The target was the C3H1-type domain-containing protein from Phytophthora parasitica.

Target sequence: MIPQNIRNQIPVIDGTQVCVRFQSVKGCSFAKCKQRHEIHRLPDEVVAWLTGLHGGLKSEHPQRE

Starting nanobody, numbered sequentially along its chain like the target: QVQLVESGGGSVQAGGSLRLSCAASGYTGSIILMAWFRQAPGKGDERVAVIIPSIDFTNYADSVKGRFTISQDNAKNTVYLQMNSLKPEDTALYYCASLGRGYIRKKDFNWGQGTQVTVSS

Modelled complex:
């Protein structure tokens, strides 16, 4: 479950939130996920949250630098 | 050169309390995330508590929820771990870790040397 203060910072593209789990090395395992499964730039705090708690960004993510 | 210095470890009987401190120095930018980890003998590392102060985010391992509190002193680049109702299984070497703004990989973490906490029954 994504905390509200992290969720508030996740981008919305064409009315649909990007899947933050999809941005991470672990990926999204929710079979019925309705969020966008595409690589997208994220705010620094969301990146820090992923790095500290969820394995960090996918290797192909442009913010991985 | 970034340095993290832990303090406040020691020995205490079960049910007691300790307050750990982690002082960070040498950062040229802002710290975005601070965390406490612990390693007990014969076990792997456990992430105990995390704070991202800019968004009021905190997170705790299930094993310490309700007993441990992470906090920050904005004026001193210092993070604390208040440890109440200590149990023998909390015995471990406790390390702090930090991530500067703009650093995004796990290898970009800075690590302290650790401070020993020993809880006797």
């Amino acid at each position: 479950m994504i905390p509200q203060n992290i969720r508030n910072q996740i981008p919305v593209i064409d009315g649909t939130q990007v899947c933050v789990r999809f941005q991470s090395v672990k990926g999204c395992s929710f079979a019925k996920c309705k969020q966008r499964h595409e690589i997208h730039r994220l705010p620094d705090e969301v990146v820090a949250w992923l790095t500290g708690l969820h394995g960090g960004l996918k290797s192909e993510h442009p913010q991985r630098e | 050169q970034v340095q993290l210095v832990e303090s406040g470890g020691g020995s205490v009987q079960a049910g007691g309390s300790l307050r750990l401190s982690c002082a960070a120095s040498g950062y040229t930018g802002s710290i975005i995330l601070m965390a406490w980890f612990r390693q007990a003998p014969g076990k792997g590392d456990e992430r105990v508590a995390v704070i991202i102060p800019s968004i009021d985010f905190t997170n705790y391992a299930d094993s310490v929820k309700g007993r441990f509190t992470i906090s920050q002193d904005n004026a001193k680049n210092t993070v604390y771990l208040q440890m109440n109702s200590l149990k023998p299984e909390d015995t471990a070497l406790y390390y702090c870790a930090s991530l500067g703004r703009g650093y995004i990989r796990k290898k970009d973490f800075n690590w302290g040397q650790g401070t020993q906490v020993t809880v006797s029954s």

All structures and changes in binding described here were predicted by computation, not measured.

Round 1 made L33Q, S54L, D56N and R105M in the starting nanobody, the first template. The binder's Leu33 had rested on target Ala48, Ser54 had hydrogen-bonded to Glu45, Asp56 had grazed Asn5, and Arg105 had lain against Arg64. The variant was predicted to be a much weaker binder than the template. It could not be placed reliably, but losing both a nonpolar contact and a hydrogen bond may have contributed.

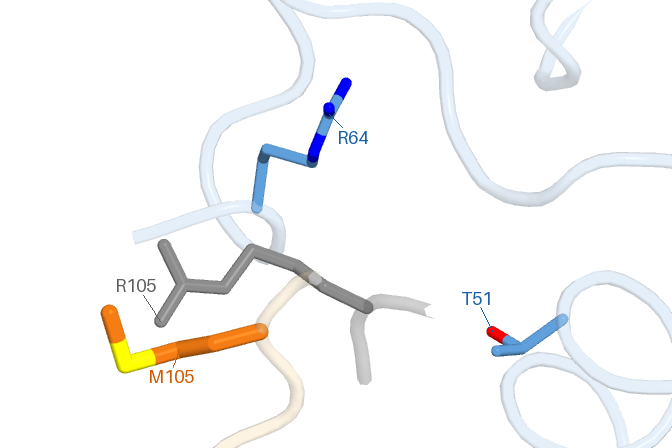
R105M overlaid on the template's pose near target Thr51 and Arg64, with the old side chain gray, the new one orange and target residues blue. These views use one predicted model apiece and draw its polar contacts as dashes; only those that persist from model to model count as bonds in the text.

Round 2 tried G29S, I32L and D108E. Of the old residues, only Ile32 in CDR1 had steadily touched the target, at Asp44, Glu45 and Ala48. The variant's predicted affinity sank below the template's. Its position on the target was uncertain, and the contacts offered no explanation for the drop.

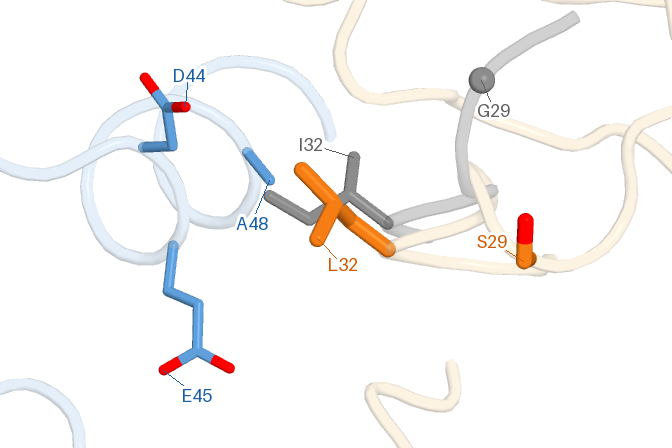
I32L and G29S, with target Asp44, Glu45 and Ala48.

Round 3 combined I32Y, L33S, S54Y and R101N. The binder's Ile32 and Leu33 had shared target Ala48, Ser54 had bonded to Glu45, and Arg101 had formed salt bridges with Asp44 and Glu45. These changes greatly weakened modelled binding. No dependable complex emerged. Asparagine cannot replace arginine's charge, and two bulky tyrosines may have crowded this acidic stretch of target helix.

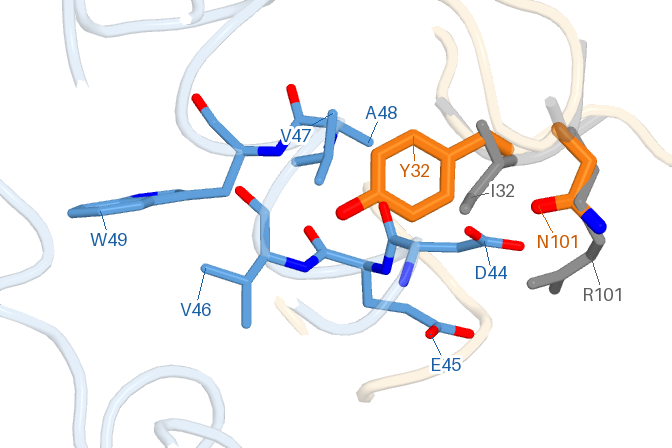
I32Y and R101N overlaid on the template's pose, with target residues Asp44 to Trp49.

Round 4 paired L33H with I104L. Leu33 had touched target Ala48, while Ile104 in CDR3 had nestled against target Val47, Gln63 and Arg64. In the model, the pair appeared to leave the binder far worse at binding the target. The new contacts could not be established. Histidine is more polar than leucine, and leucine branches differently from isoleucine, so either could have spoiled a close fit.

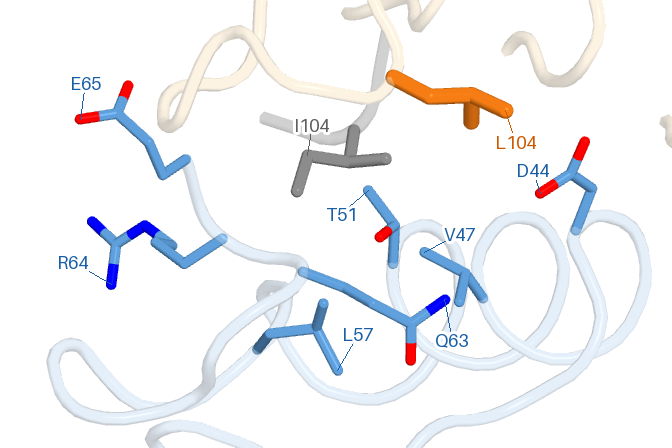
I104L, with target residues including Val47, Gln63 and Arg64.

Round 5 introduced I32Y, L33G, I104E and K106S. Ile32 and Leu33 had covered target Ala48, Ile104 had met Val47, Gln63 and Arg64, and Lys106 had only brushed Thr51 and Gly55. Introducing these was expected to lower binding sharply. The binder found no clear placement. Glycine removed a nonpolar side chain and glutamate put a charge where one had been, both plausible costs.

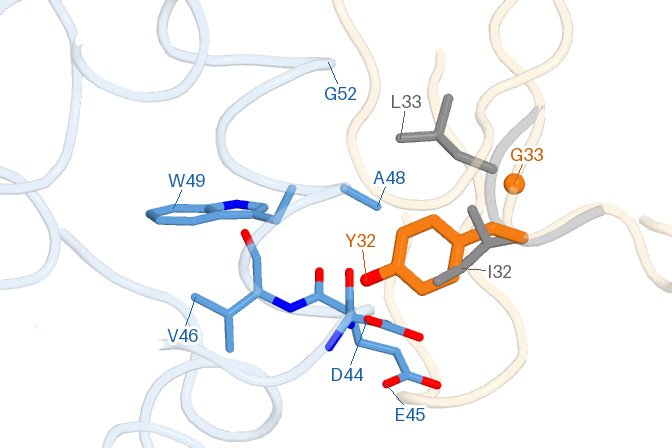
I32Y and L33G overlaid on the template's pose, with target residues including Asp44, Glu45 and Ala48.

Round 6 made L33Q, F57S, I104V and R105Y. Phe57 in CDR2 had lain against target Pro3, Trp49 and Leu53, Leu33 against Ala48, Ile104 against Val47, Gln63 and Arg64, and Arg105 against Arg64. This variant was computed to be a far weaker binder than the template. Its pose was unresolved, though stripping nonpolar surface from three positions, notably the ring beside target Trp49, was a likely cause.

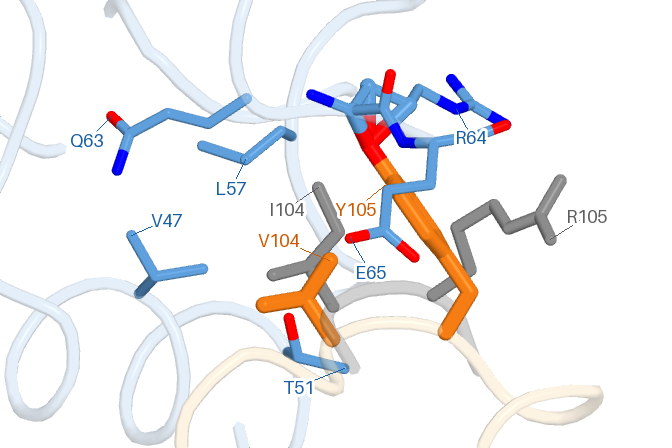
I104V and R105Y, with target residues including Val47, Gln63 and Arg64.

Round 7 tried S54R, R105K, K106R and K107Q. Ser54 had hydrogen-bonded to target Glu45, Arg105 had touched Arg64, Lys106 had skimmed Thr51 and Gly55, and Lys107 had lacked a steady partner. Predicted affinity rose above the template's, and this variant became the template. Arg54 formed a salt bridge with target Glu45. Lys105 touched target Gln63 and made a backbone-to-backbone hydrogen bond with Glu65, which Arg106 grazed. Gln107 settled against target Thr51, Gly56 and Arg64 and hydrogen-bonded to the backbone of Leu57. The new charge pair probably helped, as may a neutral amide in place of lysine near target Arg64, but their shares could not be separated.

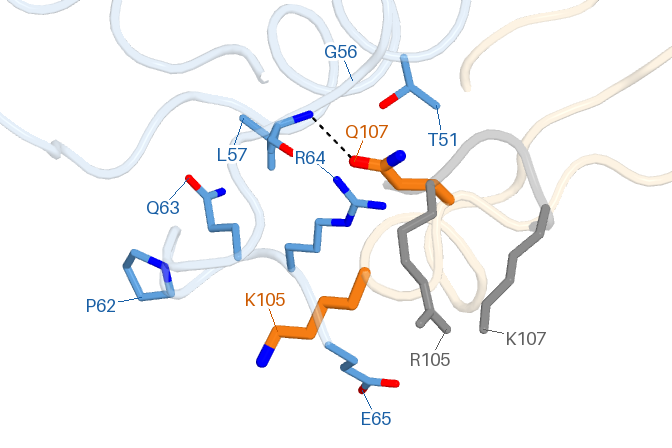
R105K and K107Q, with the old binder overlaid on the new pose and target residues including Thr51, Leu57, Arg64 and Glu65.

Round 8 changed CDR3 with G100D, Y103L, K105R and D108E. Only Lys105 had held steady contacts, with target Gln63 and Glu65. The set improved predicted binding and was carried forward. The restored Arg105 kept the backbone bond and added a salt bridge to target Glu65, while the other new residues stayed clear of the target. Gln107 gained a hydrogen bond to target Thr51, which Phe109 stopped touching. The added polar bonds may explain the gain, although indirect effects on loop shape were also possible.

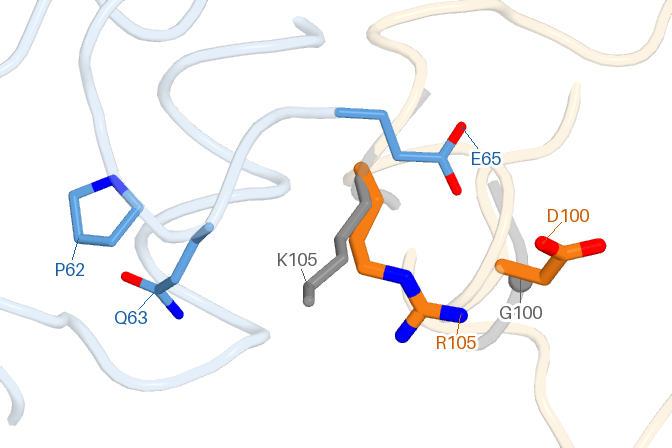
K105R and G100D, with target Pro62, Gln63 and Glu65.

Round 9 combined D56G, L99H, Q107F and F109N. The backbone of the binder's Asp56 had bonded to target Asn5, Leu99 had covered Ala48 and Thr51, Gln107 had bonded to Thr51 and Leu57, and Phe109 had touched Gly52. The modelled binder appeared much worse at binding the target. No trustworthy pose was found. Phenylalanine cannot make glutamine's side-chain hydrogen bonds, and two nonpolar contacts had turned polar as well.

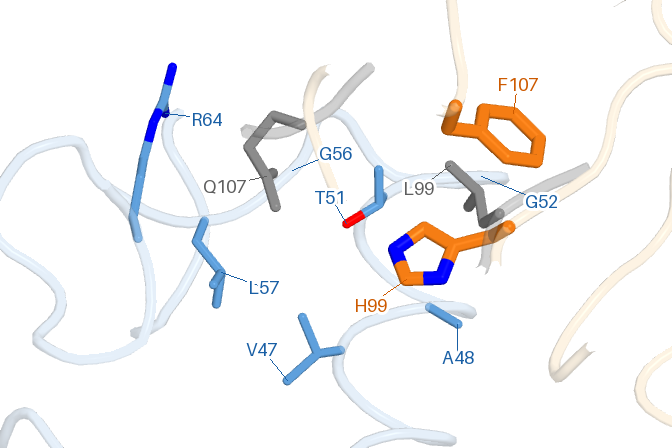
Q107F and L99H overlaid on the template's pose, with target residues including Ala48, Thr51 and Leu57.

Round 10 paired L33Y with I52P. The binder's Leu33 had touched target Ala48, and its Ile52 had rested on Glu45 and Trp49. Introducing the pair was predicted to lower binding steeply. The arrangement of the complex was uncertain. Tyrosine may have been too large for its site, and proline, which restricts the backbone, may have distorted CDR2.

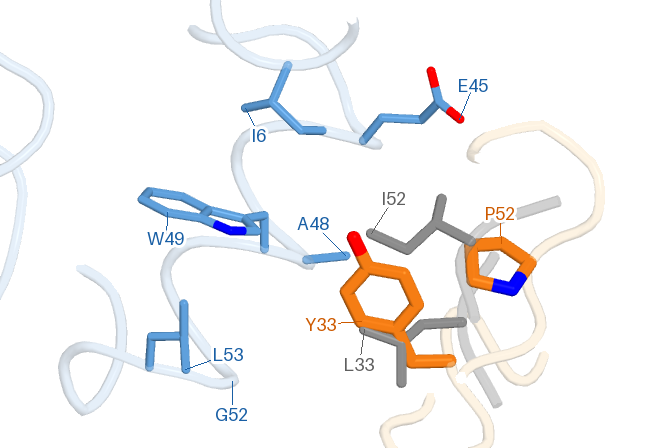
L33Y and I52P, with target residues including Glu45, Ala48 and Trp49.

Round 11 made R101A and R105E. Arg101 had formed a salt bridge with target Asp44, and Arg105 both a salt bridge and a backbone bond with Glu65. The variant was predicted to be a far weaker binder than the template. Although it could not be positioned with confidence, the chemistry suggested a reason: both salt bridges became impossible, and a negative charge replaced the partner of target Glu65.

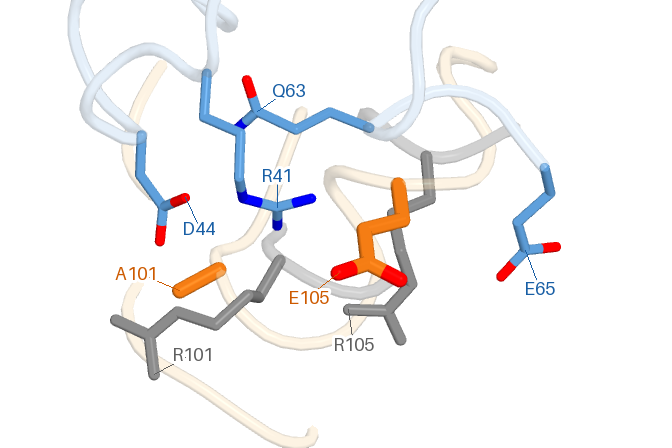
R105E and R101A, with target Arg41, Asp44, Gln63 and Glu65.

Round 12 tried I55G, D56Y, N59Y and F109L. The binder's Ile55 had touched target Ile6, Gln9 and Glu45, and both it and Asp56 had made backbone bonds to Asn5. Asn59 had met target Leu53, and Phe109 had met Gly52. Computed affinity fell far below the template's. The backbone bonds survived, and Tyr56 and Tyr59 touched target Asn5 and Leu53 respectively. However, Gly55 lost all of isoleucine's packing, Leu109 only skimmed target Thr51, and the binder's Phe57 left Asn5 and Ile6. Arg105 also came close to the like-charged target Arg41. Lost packing probably outweighed what the tyrosines offered.

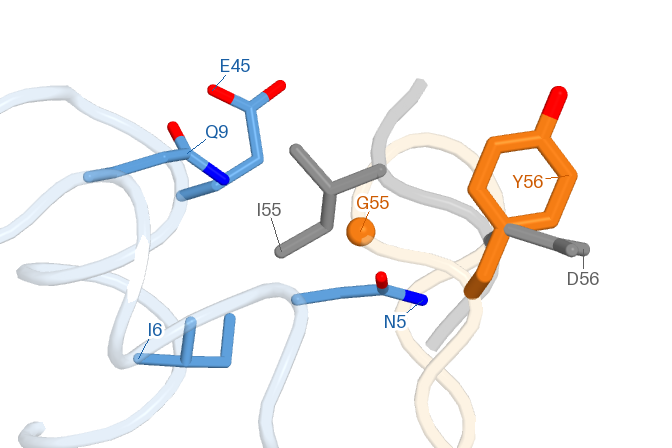
I55G and D56Y, with target Asn5, Ile6, Gln9 and Glu45.

Round 13 introduced L99V, I104S and R106Y. Leu99 had covered target Ala48 and Thr51, Ile104 now lay against Asp44, Val47 and Ala48, and Arg106 had touched Glu65. The changes severely weakened predicted binding. The new contacts remained unknown, but shortening two side chains that faced the same target helix may have left it poorly covered.

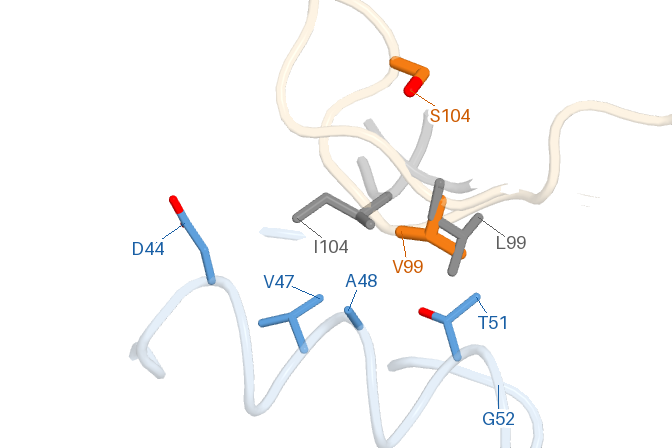
L99V and I104S, with target residues including Val47, Ala48 and Thr51.

Round 14 paired G29S with L99F. Gly29 had made no steady contact, while Leu99 had rested on target Ala48 and Thr51. In the model, the pair appeared to leave the binder better at binding the target, and it entered the template. Phe99 kept both contacts and reached target Val47, and Phe109 returned to Thr51, although the binder's Ile55 lost Gln9 and Glu45 and its Asp56 lost the bond to Asn5. Ser29 stayed off the target, so the ring's broader coverage of the helix was the likelier, though unproven, explanation.

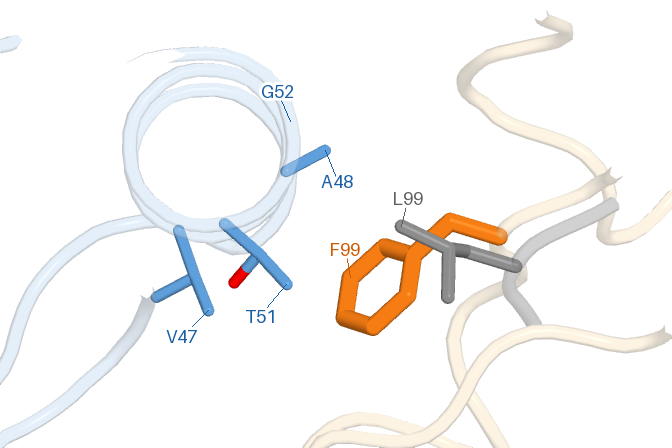
L99F, with target Val47, Ala48, Thr51 and Gly52.

Round 15 combined V50P, F57L, F99K and R105E. The binder's Val50 had touched target Leu53, Phe57 had met Pro3, Trp49 and Leu53, Phe99 had covered Val47, Ala48 and Thr51, and Arg105 had bonded to the backbone of Glu65. Introducing them was expected to lower binding drastically. No reliable pose resulted. Possible causes included the loss of two rings, a lysine on a largely nonpolar patch and repulsion from target Glu65.

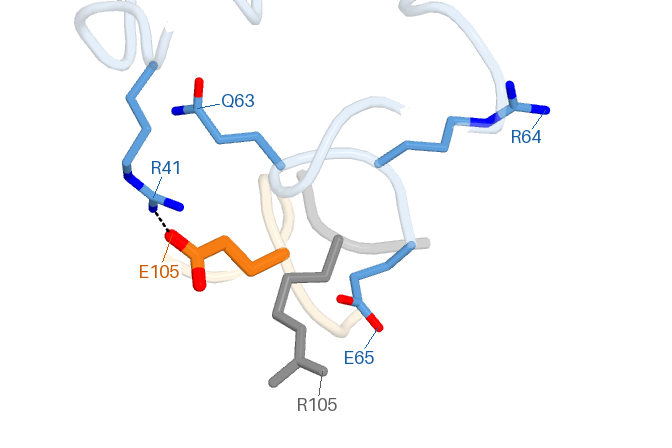
R105E, with target Arg41, Gln63, Arg64 and Glu65.

Round 16 made I32L, V50L and G102D. The binder's Ile32 had touched target Asp44, Glu45 and Ala48, its Val50 had touched Leu53, and Gly102 had lacked steady contacts. The variant was predicted to be a stronger binder than the template and replaced it. Leu32 kept target Asp44 and Ala48, and Asp102 found no partner. Leu50 reached both target Gly52 and Leu53, while the binder's Arg47 and Phe57 left Leu53. The longer leucine may have filled that space better. I32L, G29S and D108E, unfavorable together in round 2, were now all present, suggesting that their effect depended on the surrounding sequence.

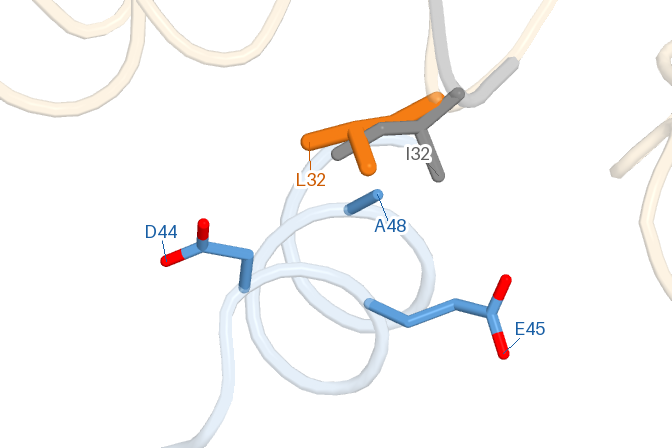
I32L, with target Asp44, Glu45 and Ala48.

Round 17 tried L50V, R54S and Q107N. The binder's Leu50 had covered target Gly52 and Leu53, Arg54 had paired with Glu45, and Gln107 had bonded to Thr51 and Leu57. Predicted affinity dropped below the template's. Val50 only grazed its partners, and Ser54 made a hydrogen bond in place of the salt bridge. Asn107 bonded to the backbone of target Gly55 but lost Thr51 and Leu57. All three side chains were shorter, so reduced reach was a plausible common cause.

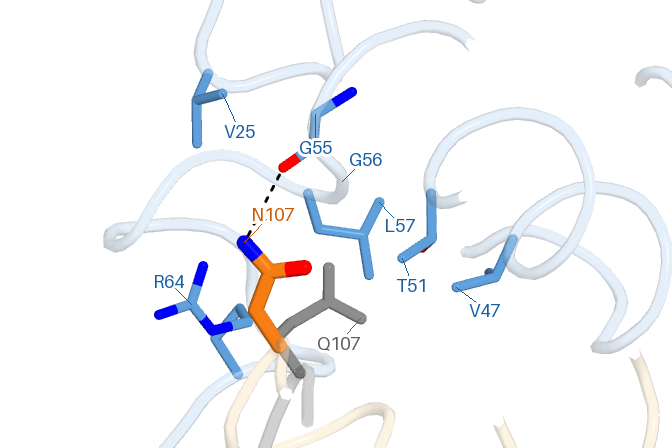
Q107N, with target residues including Thr51, Gly55, Leu57 and Arg64.

The round 16 design was the best overall, with a confidently modelled interface and predicted binding far better than the starting nanobody's. It carried G29S, I32L, V50L, S54R, L99F, G100D, G102D, Y103L, K106R, K107Q and D108E.

Final sequence: QVQLVESGGGSVQAGGSLRLSCAASGYTSSILLMAWFRQAPGKGDERVALIIPRIDFTNYADSVKGRFTISQDNAKNTVYLQMNSLKPEDTALYYCASFDRDLIRRQEFNWGQGTQVTVSS

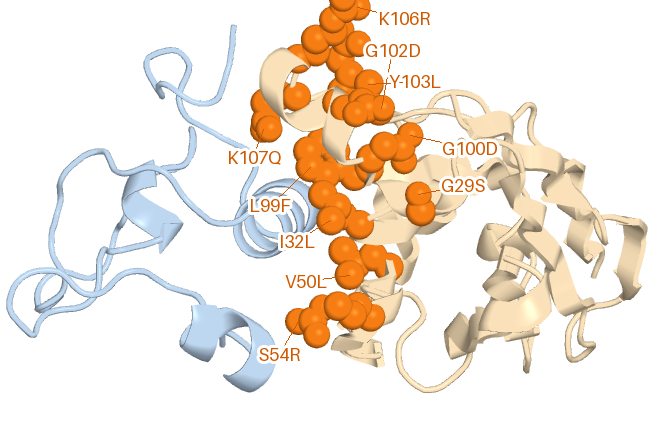
The final complex, with the target pale blue, the binder pale orange and side chains that differ from the start as orange spheres.

The predictions favored broad nonpolar coverage of the target helix from Asp44 to Leu53. The binder's Leu32, Leu33, Phe99, Ile104 and Phe109 covered the face bearing target Val47, Ala48 and Thr51. Its Leu50, Ile52 and Phe57 covered target Leu53 and Trp49, with Ile55 extending to Asn5 and Ile6. Around this core, the models favored arginines at binder positions 54, 101 and 105, paired with target Glu45, Asp44 and Glu65 respectively, and a glutamine at 107 long enough to bond to target Thr51 and the Leu57 backbone.

The predictions disfavored variants that replaced the binder's Leu33 or Ile104, put small or polar residues in the nonpolar core, placed proline at binder position 50 or 52, or put glutamate at 105. Because every round changed several residues, these preferences were inferred from combinations, and none was established for a single change.